The target is a DUF4375 domain-containing protein from Planococcus, or possibly one domain of it: MTADDIWNAMVDLISGMDYPTGDAVKDEAFLLFQFHSAMEGGGHESFLNLFEEDIEKVGPSTFFHGLIQSLIRIGGAAYAEIEKKYGLPLWQGYKALEEGGLEEEAFYVLIEKADKKYTALDPQMDRLLKTYFEELYGKRGSS

The starting binder is a nanobody (VHH): DVQLQASGGGSVQAGGSLRLSCVASQNIFSKGFNGWYRQVPGSQRERVALISRRVIKYAGSVEGRFTISRDNAKNSIYLQMNNLKPEDSAVYYCRAAFGGIYWGQGTQVTVSS

Folding the sequences together gives this model.
Amino acid sequence: MTADDIWNAMVDLISGMDYPTGDAVKDEAFLLFQFHSAMEGGGHESFLNLFEEDIEKVGPSTFFHGLIQSLIRIGGAAYAEIEKKYGLPLWQGYKALEEGGLEEEAFYVLIEKADKKYTALDPQMDRLLKTYFEELYGKRGSS
Amino acid sequence: DVQLQASGGGSVQAGGSLRLSCVASQNIFSKGFNGWYRQVPGSQRERVALISRRVIKYAGSVEGRFTISRDNAKNSIYLQMNNLKPEDSAVYYCRAAFGGIYWGQGTQVTVSS
């Protein structure tokens, strides 16, 4: 089974999920895959766009705790530190702007700081996720 | 006081295209979170497309078919709607969100099967 096969299987699994499912393994895979996808597409602003409804559904503290713990579990402590420092402040700025607030420059300063720290770790996230999904799927996909 | 005027709605056959325009009375679309929403009678108004200064977001049901754009020189945002389906029929509203929330009055889009 190739890395592309594993990624495609995760896309199929994720696309049908109604997060949170209550299954710790599925919920973690969802968070990590979708977080990576959003960060590749447009950084933390795209991440906030993608997860807006999920964050509202479970609450921002619960959501970021889950993401941070998932990042730690896959060996991404440096990524977890970024989200620990920036996650809630970014969410607060995002919602304030959505509600017609005026602090746009402060929000984008914070976005740019978080995004810069994230990209400075490239390509560690790709390697961490590849290893994580190979281990998760390889244990179950033995022929 | 910011005023938004939406236009460009109309009736088309399924598979057709329309381009919506929203003109603001002042330069409001260069900042904040702006976009297009739609409402079918009896339903909540739903976000169709969002444009900030850095990113664009689409509802999943329209991604790949609709394109939001902005022209700050004309104080305008647009929604190019391609491959229209009957389920796209709704009143479309533009929205600006900086220093307040401002709505256009809406423009009707009707797509026949």
């Amino acid at each position: 089974m190739t890395a592309d096969d594993i990624w495609n299987a995760m896309v199929d699994l994720i696309s049908g999920m109604d997060y949170p499912t209550g299954d710790a393994v599925k919920d973690e895979a969802f968070l990590l895959f979708q977080f990576h996808s959003a960060m590749e597409g447009g950084g933390h602003e795209s991440f906030l766009n993608l997860f807006e409804e999920d964050i509202e559904k479970v609450g921002p503290s619960t959501f970021f705790h889950g993401l941070i713990q998932s990042l730690i579990r896959i060996g991404g402590a440096a990524y977890a530190e970024i989200e620990k420092k920036y996650g809630l402040p970014l969410w607060q700025g995002y919602k304030a702007l959505e509600e017609g607030g005026l602090e746009e420059e402060a929000f984008y300063v914070l976005i740019e700081k978080a995004d810069k720290k994230y990209t400075a770790l490239d390509p560690q996230m790709d390697r961490l996720l590849k290893t994580y999904f190979e281990e998760l799927y390889g244990k179950r996909g033995s022929s | 006081d910011v005023q938004l005027q939406a236009s460009g709605g109309g009736s088309v056959q399924a598979g057709g295209s329309l381009r919506l325009s929203c003109v603001a009375s002042q330069n409001i679309f260069s900042k904040g979170f702006n976009g297009w929403y739609r409402q079918v009678p009896g339903s909540q108004r739903e976000r169709v497309a969002l444009i900030s200064r850095r990113v664009i977001k689409y509802a999943g049901s329209v991604e790949g078919r609709f394109t939001i754009s902005r022209d700050n020189a004309k104080n305008s945002i647009y929604l190019q709607m391609n491959n229209l389906k009957p389920e796209d029929s709704a009143v479309y509203y533009c929205r600006a969100a900086f220093g307040g929330i401002y709505w256009g009055q809406g423009t009707q889009v009707t797509v026949s099967s």

The site is an acidic, mostly helical surface. It includes target E45, N49, E52, Y94, L97, E98, E99, E104, E105 and Y108, together with a loop from G100 to L102. The nanobody meets it with its three binding loops, CDR1 to CDR3, and framework residue R47. Numbering is sequential along each chain and follows no antibody scheme. The structures and the effects of all mutations are inferred by computation, not measured. Each variant is built from and compared with the best design so far, called the incumbent.

The first variant, G32L with G100H, ranks far lower than the starting design. Both binder glycines form backbone hydrogen bonds, G32 in CDR1 to target E104 and G100 in CDR3 to the backbone of the target's own G100. The variant cannot be placed reliably. Added side chains may crowd these close approaches or alter the loops' shape.

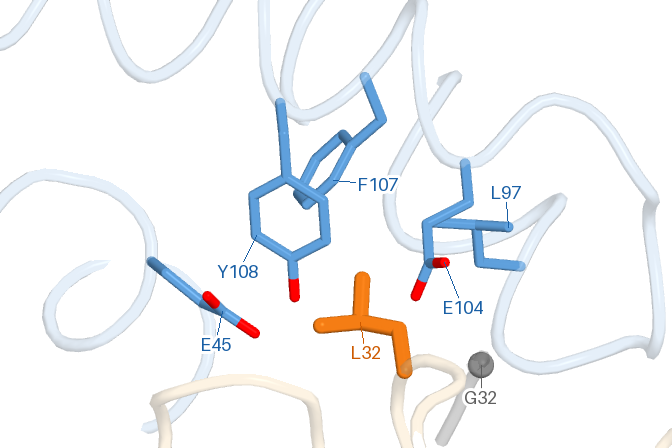
G32L is overlaid on the incumbent's pose near target L97, E104 and Y108, with the old residue gray, the new one orange and target residues blue. In every panel, a dashed line is a polar contact in that particular model; the text counts only contacts that most of the models share.

S52T with R53K is computed to be strongly unfavorable. In CDR2, S52 hydrogen-bonds to target E45 and Y108, while R53 forms a salt bridge with target E105 and lies against Y108. No dependable pose remains, although the hydroxyl and the charge are both conserved, so side-chain shape may matter at one or both positions.

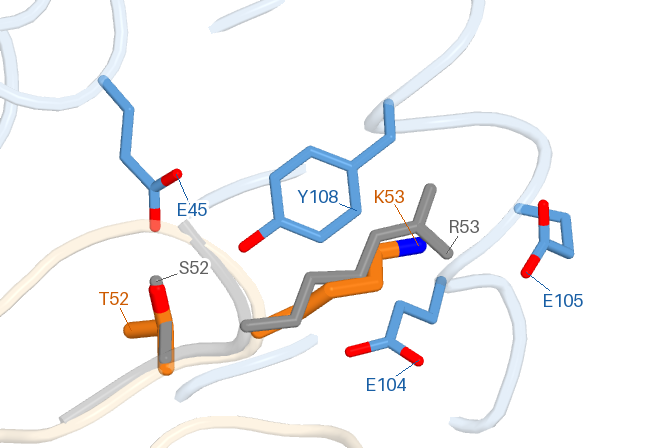
S52T and R53K are superposed on the incumbent's pose beside target E45, E104, E105 and Y108.

K31R with V55S scores above the starting design and becomes the incumbent. In CDR1, K31 only rests against target E104, whereas R31 forms a salt bridge with it. In CDR2, S55 keeps valine's packing against target E45 and adds hydrogen bonds to E45 and N49. A hydroxyl plausibly suits these polar neighbors better than a hydrocarbon does, but either mutation could account for the gain.

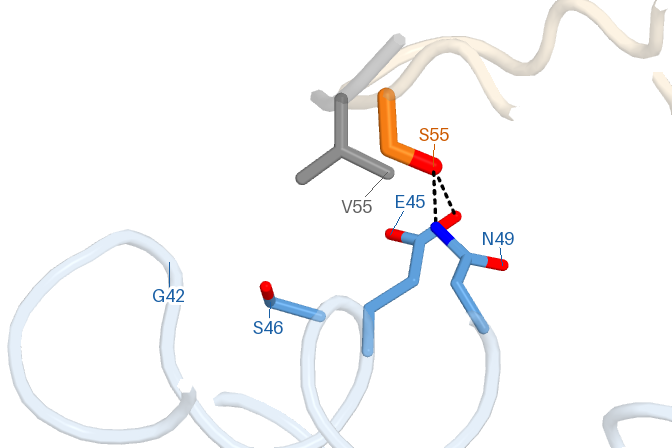
V55S is shown with target G42, E45, S46 and N49.

F33T with R54K is predicted to weaken binding greatly. Binder F33, in CDR1, sits against target Y94, L97 and E98, and binder R54, in CDR2, lies along target Y108 and pairs with D115. The model finds no convincing arrangement for the variant. Threonine probably covers the largely nonpolar patch less well than a phenyl ring, though the lysine may also contribute.

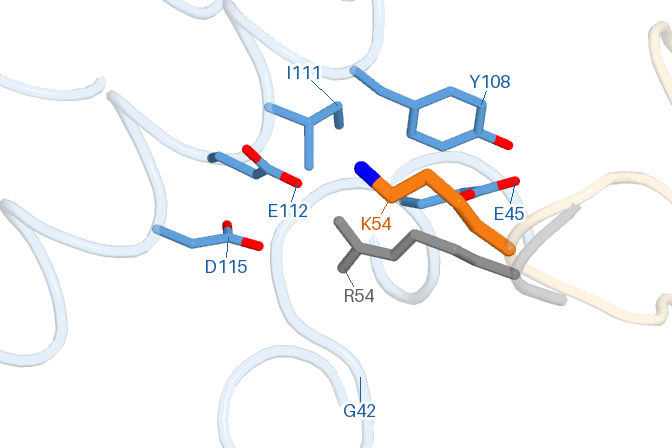
R54K is overlaid on the incumbent's pose near target Y108, I111, E112 and D115.

With R95F and G99P in CDR3, the design ranks far lower and adopts a different pose. In the incumbent, binder R95 and G99 hydrogen-bond to the backbones of target E98 and G100, respectively. In the variant, F95 lies against target V11 and P99 only grazes target L50. Phenylalanine has no side-chain hydrogen-bond donor and proline has no backbone NH, which may explain why the original register is lost.

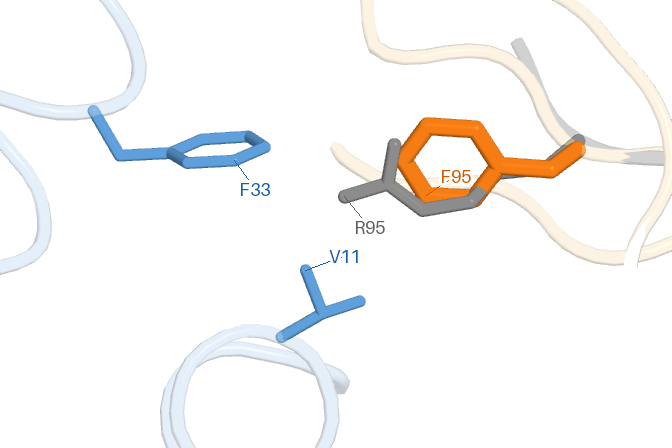
R95F is shown near target V11 and F33, with the old binder superposed on the new pose.

R53K with F98W is much less likely to bind, by the model. The mutations affect binder R53, which contacts target E105 and Y108, and F98 in CDR3, which rests on target L102. The new contacts are uncertain. R53K has now appeared in two poor variants, suggesting a preference for arginine's flat guanidinium group, although tryptophan could also be too bulky beside the target loop.

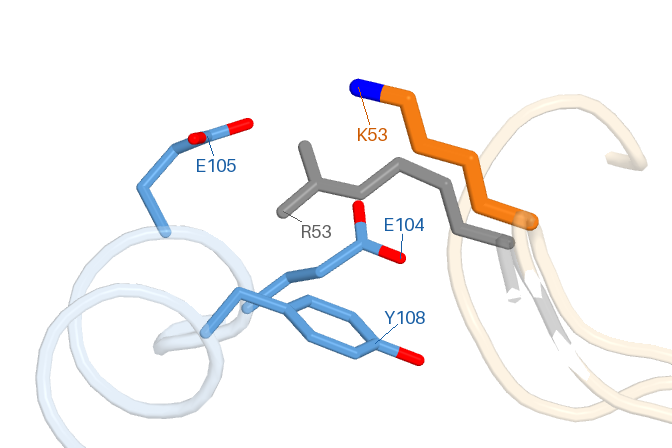
R53K is placed on the incumbent's pose beside target E104, E105 and Y108.

R54K with S55A scores far below the incumbent and yields no reliable complex. Alanine lacks the hydroxyl through which binder S55 bonds to target E45 and N49, and lysine changes the group presented to target Y108 and D115. Either change could be responsible, since R54K was also part of an earlier unfavorable pair.

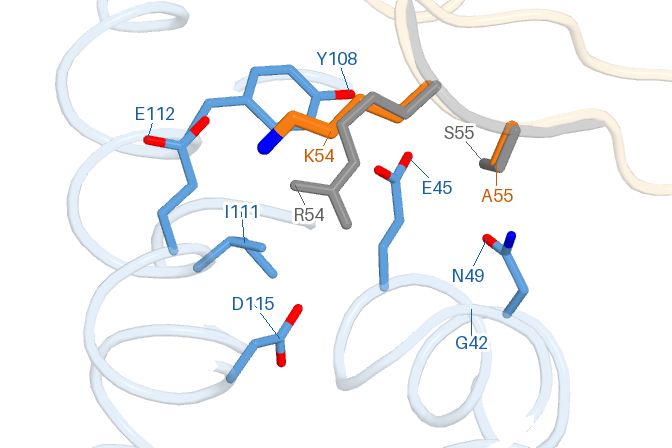
R54K and S55A are overlaid on the incumbent's pose near target E45, N49, Y108 and D115.

The CDR3 pair G100Y and I101T is computed to be highly unfavorable. Binder G100 bonds backbone to backbone with target G100, and binder I101 leans on target E99, but the variant has no well-defined placement. As with histidine earlier, a ring at binder position 100 may disturb the backbone pairing. Threonine also offers less nonpolar surface than isoleucine.

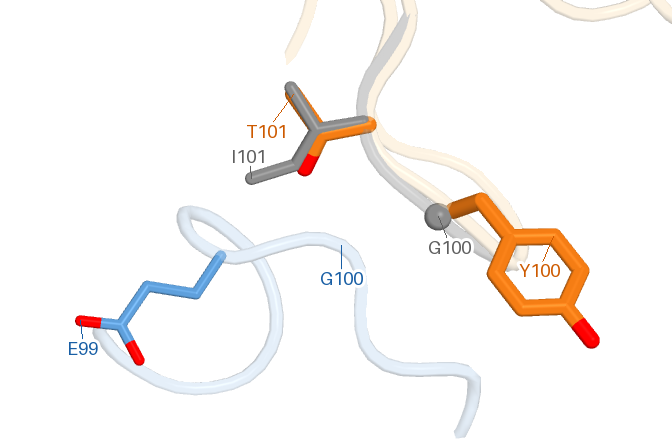
G100Y and I101T are superposed on the incumbent's pose next to target E99 and G100.

S52G with F98Y ranks far lower. Glycine removes the binder hydroxyl that links target E45 and Y108, while tyrosine adds a polar group to the ring that meets target L102. Both are plausible costs, and the modelled complex is too uncertain to distinguish them.

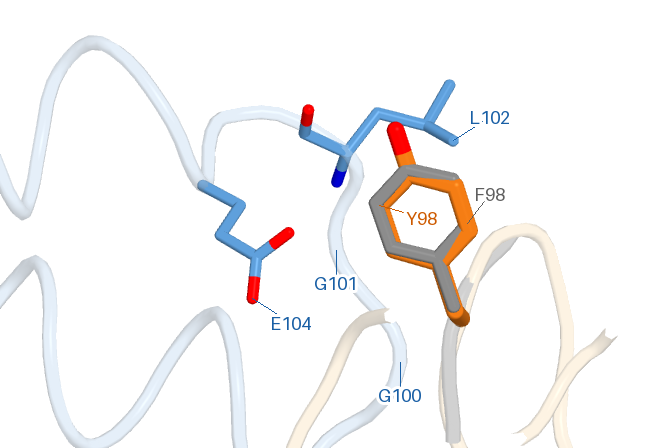
F98Y is overlaid on the incumbent's pose by target G100, G101, L102 and E104.

R54Y with I101V is predicted to strengthen binding, and both mutations join R31 and S55 in the new incumbent. Binder Y54 gives up the salt bridge to target D115 but stays against Y108, a suitable partner for an aromatic ring. The smaller V101 retains the contact with target E99. Elsewhere, binder R53 gains a salt bridge to target E104, and binder K57 gains one to target E53. The D115 pairing thus appears dispensable, and the benefit may come from better seating of CDR2, though it cannot be assigned to either mutation alone.

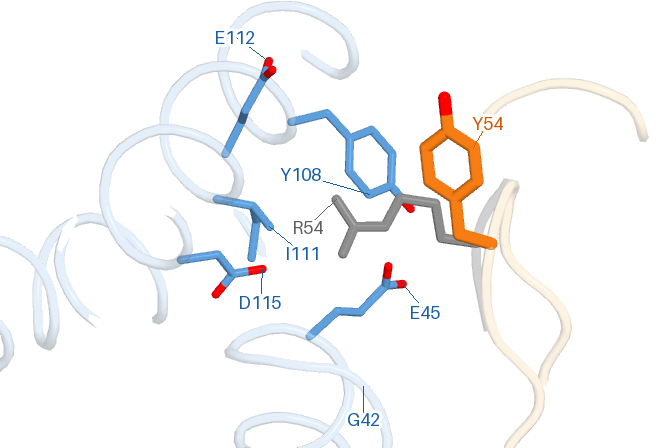
R54Y is shown with target E45, Y108, I111, E112 and D115.

R53D with A97G scores far below this incumbent, with no trustworthy pose. Binder R53 pairs with target E104 and E105 and lies against Y108, so aspartate probably replaces attraction with repulsion. Binder A97, in CDR3, only brushes target L97, E98 and G100, but glycine there could loosen the loop.

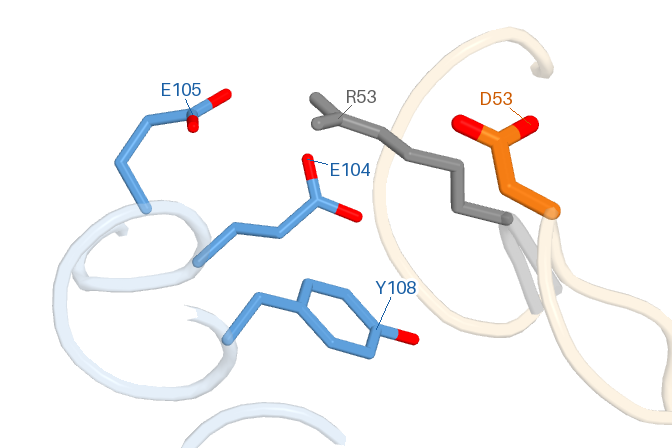
R53D is placed on the incumbent's pose near target E104, E105 and Y108.

By the model, R95K with A97V makes binding much less likely, and the variant's contacts are unresolved. The shorter lysine may not reproduce the hydrogen bond from binder R95 to the backbone of target E98. Branched valine may also fit poorly where alanine lightly meets target L97, E98 and G100.

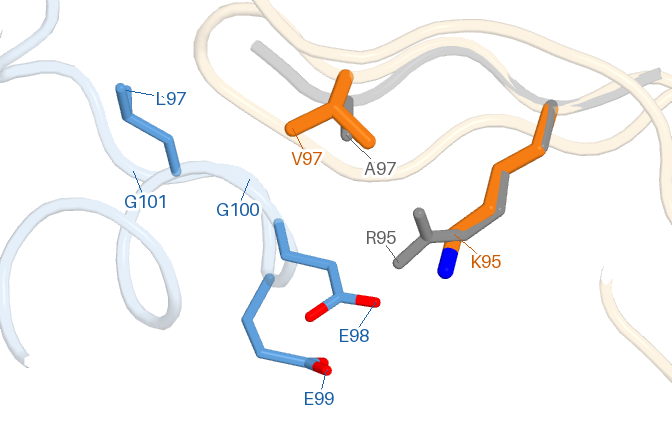
R95K and A97V are overlaid on the incumbent's pose along target L97 to G101.

S52K with R95D is computed to be very unfavorable, and the nanobody finds no clear position. A long lysine replaces the compact serine bonded to target E45 and Y108, while aspartate cannot donate arginine's hydrogen bond to the backbone of target E98. Crowding at binder position 52 and a negative charge facing an acidic surface at 95 are both reasonable explanations.

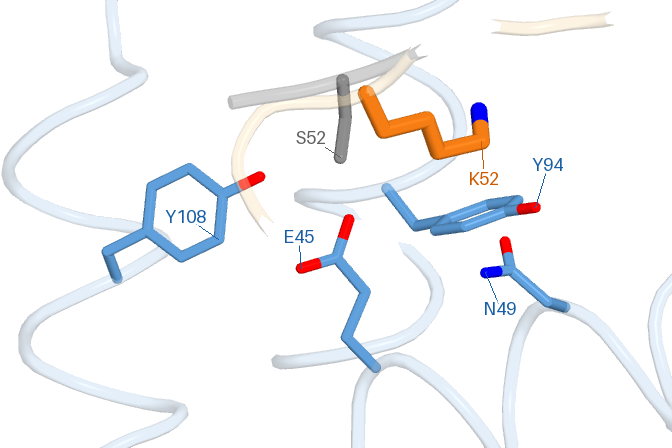
S52K is superposed on the incumbent's pose among target E45, N49, Y94 and Y108.

R31W with G32H ranks far lower than the incumbent. Binder R31 by now makes only marginal contact with target E104, whereas G32 retains its backbone hydrogen bond to that residue. The variant gives no credible pose. Together with the G32L variant, this suggests little room at position 32, although neither variant isolates that change.

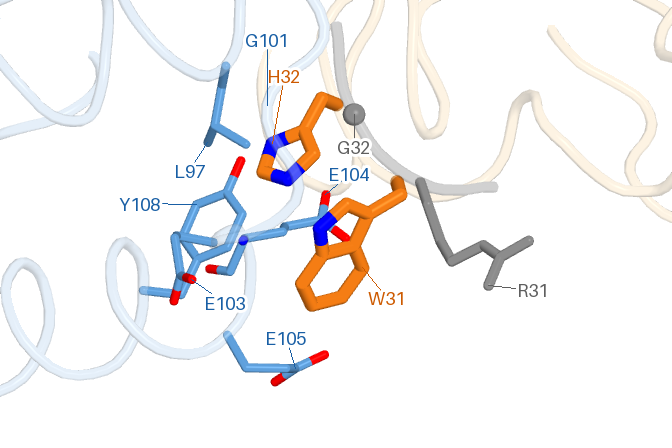
R31W and G32H are overlaid on the incumbent's pose near target L97, E103, E104 and Y108.

F33N with A97N is predicted to weaken binding sharply and leaves the placement uncertain. Asparagine removes the binder ring that covers target Y94, L97 and E98, and at position 97 it puts a larger, polar group where alanine skims the target. The result resembles that of the F33T variant and is consistent with a need for a large nonpolar side chain at position 33.

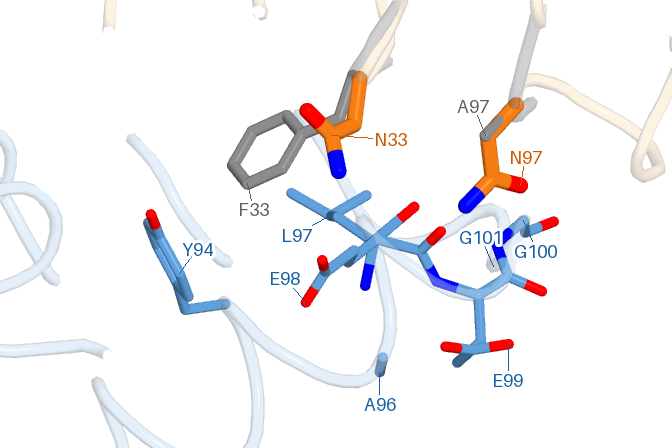
F33N and A97N are placed on the incumbent's pose near target Y94, L97, E98 and G100.

The best design carries K31R, R54Y, V55S and I101V, ranks far higher than the start and has a confidently predicted interface: DVQLQASGGGSVQAGGSLRLSCVASQNIFSRGFNGWYRQVPGSQRERVALISRYSIKYAGSVEGRFTISRDNAKNSIYLQMNNLKPEDSAVYYCRAAFGGVYWGQGTQVTVSS

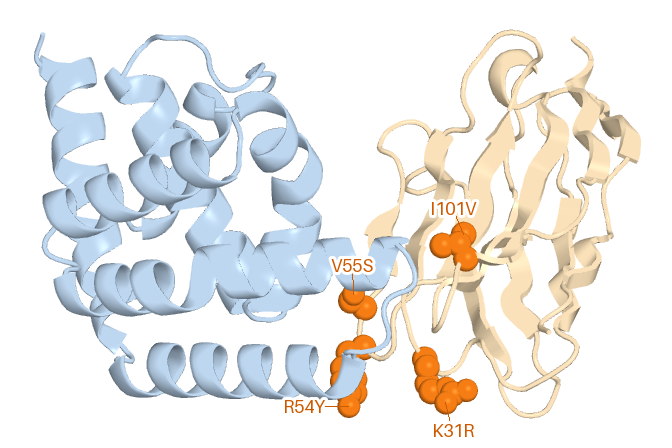
The whole final complex is shown with the target pale blue, the binder pale orange and the side chains that differ from the start as orange spheres.

The predictions favor a binder that brings positive charge to this site's glutamates and nonpolar surface to the patches between them. Binder R53 pairs with target E104 and E105, K57 with target E52 and E53, and R47 with target E52 and E98, although K57 and R47 were never varied. Small hydroxyl side chains suit binder positions 52 and 55, beside target E45, and arginine at 95 reaches the backbone of target E98. Packing comes from binder F33 against target Y94 and L97, Y54 against target Y108, F98 against target L102, and V101 against target E99. Binder R31 is retained but makes little direct contact.

The predictions also favor keeping binder G32, G99 and G100, whose backbones bond directly to the target. They argue against bulk or proline at these glycines, small polar residues at 33, acidic residues at 53 or 95, and replacement of A97. Even variants with lysine in place of arginine at 53, 54 or 95 fare poorly, suggesting that charge needs the right geometry. Because every mutation was tested in a pair, these preferences for individual positions remain inferences.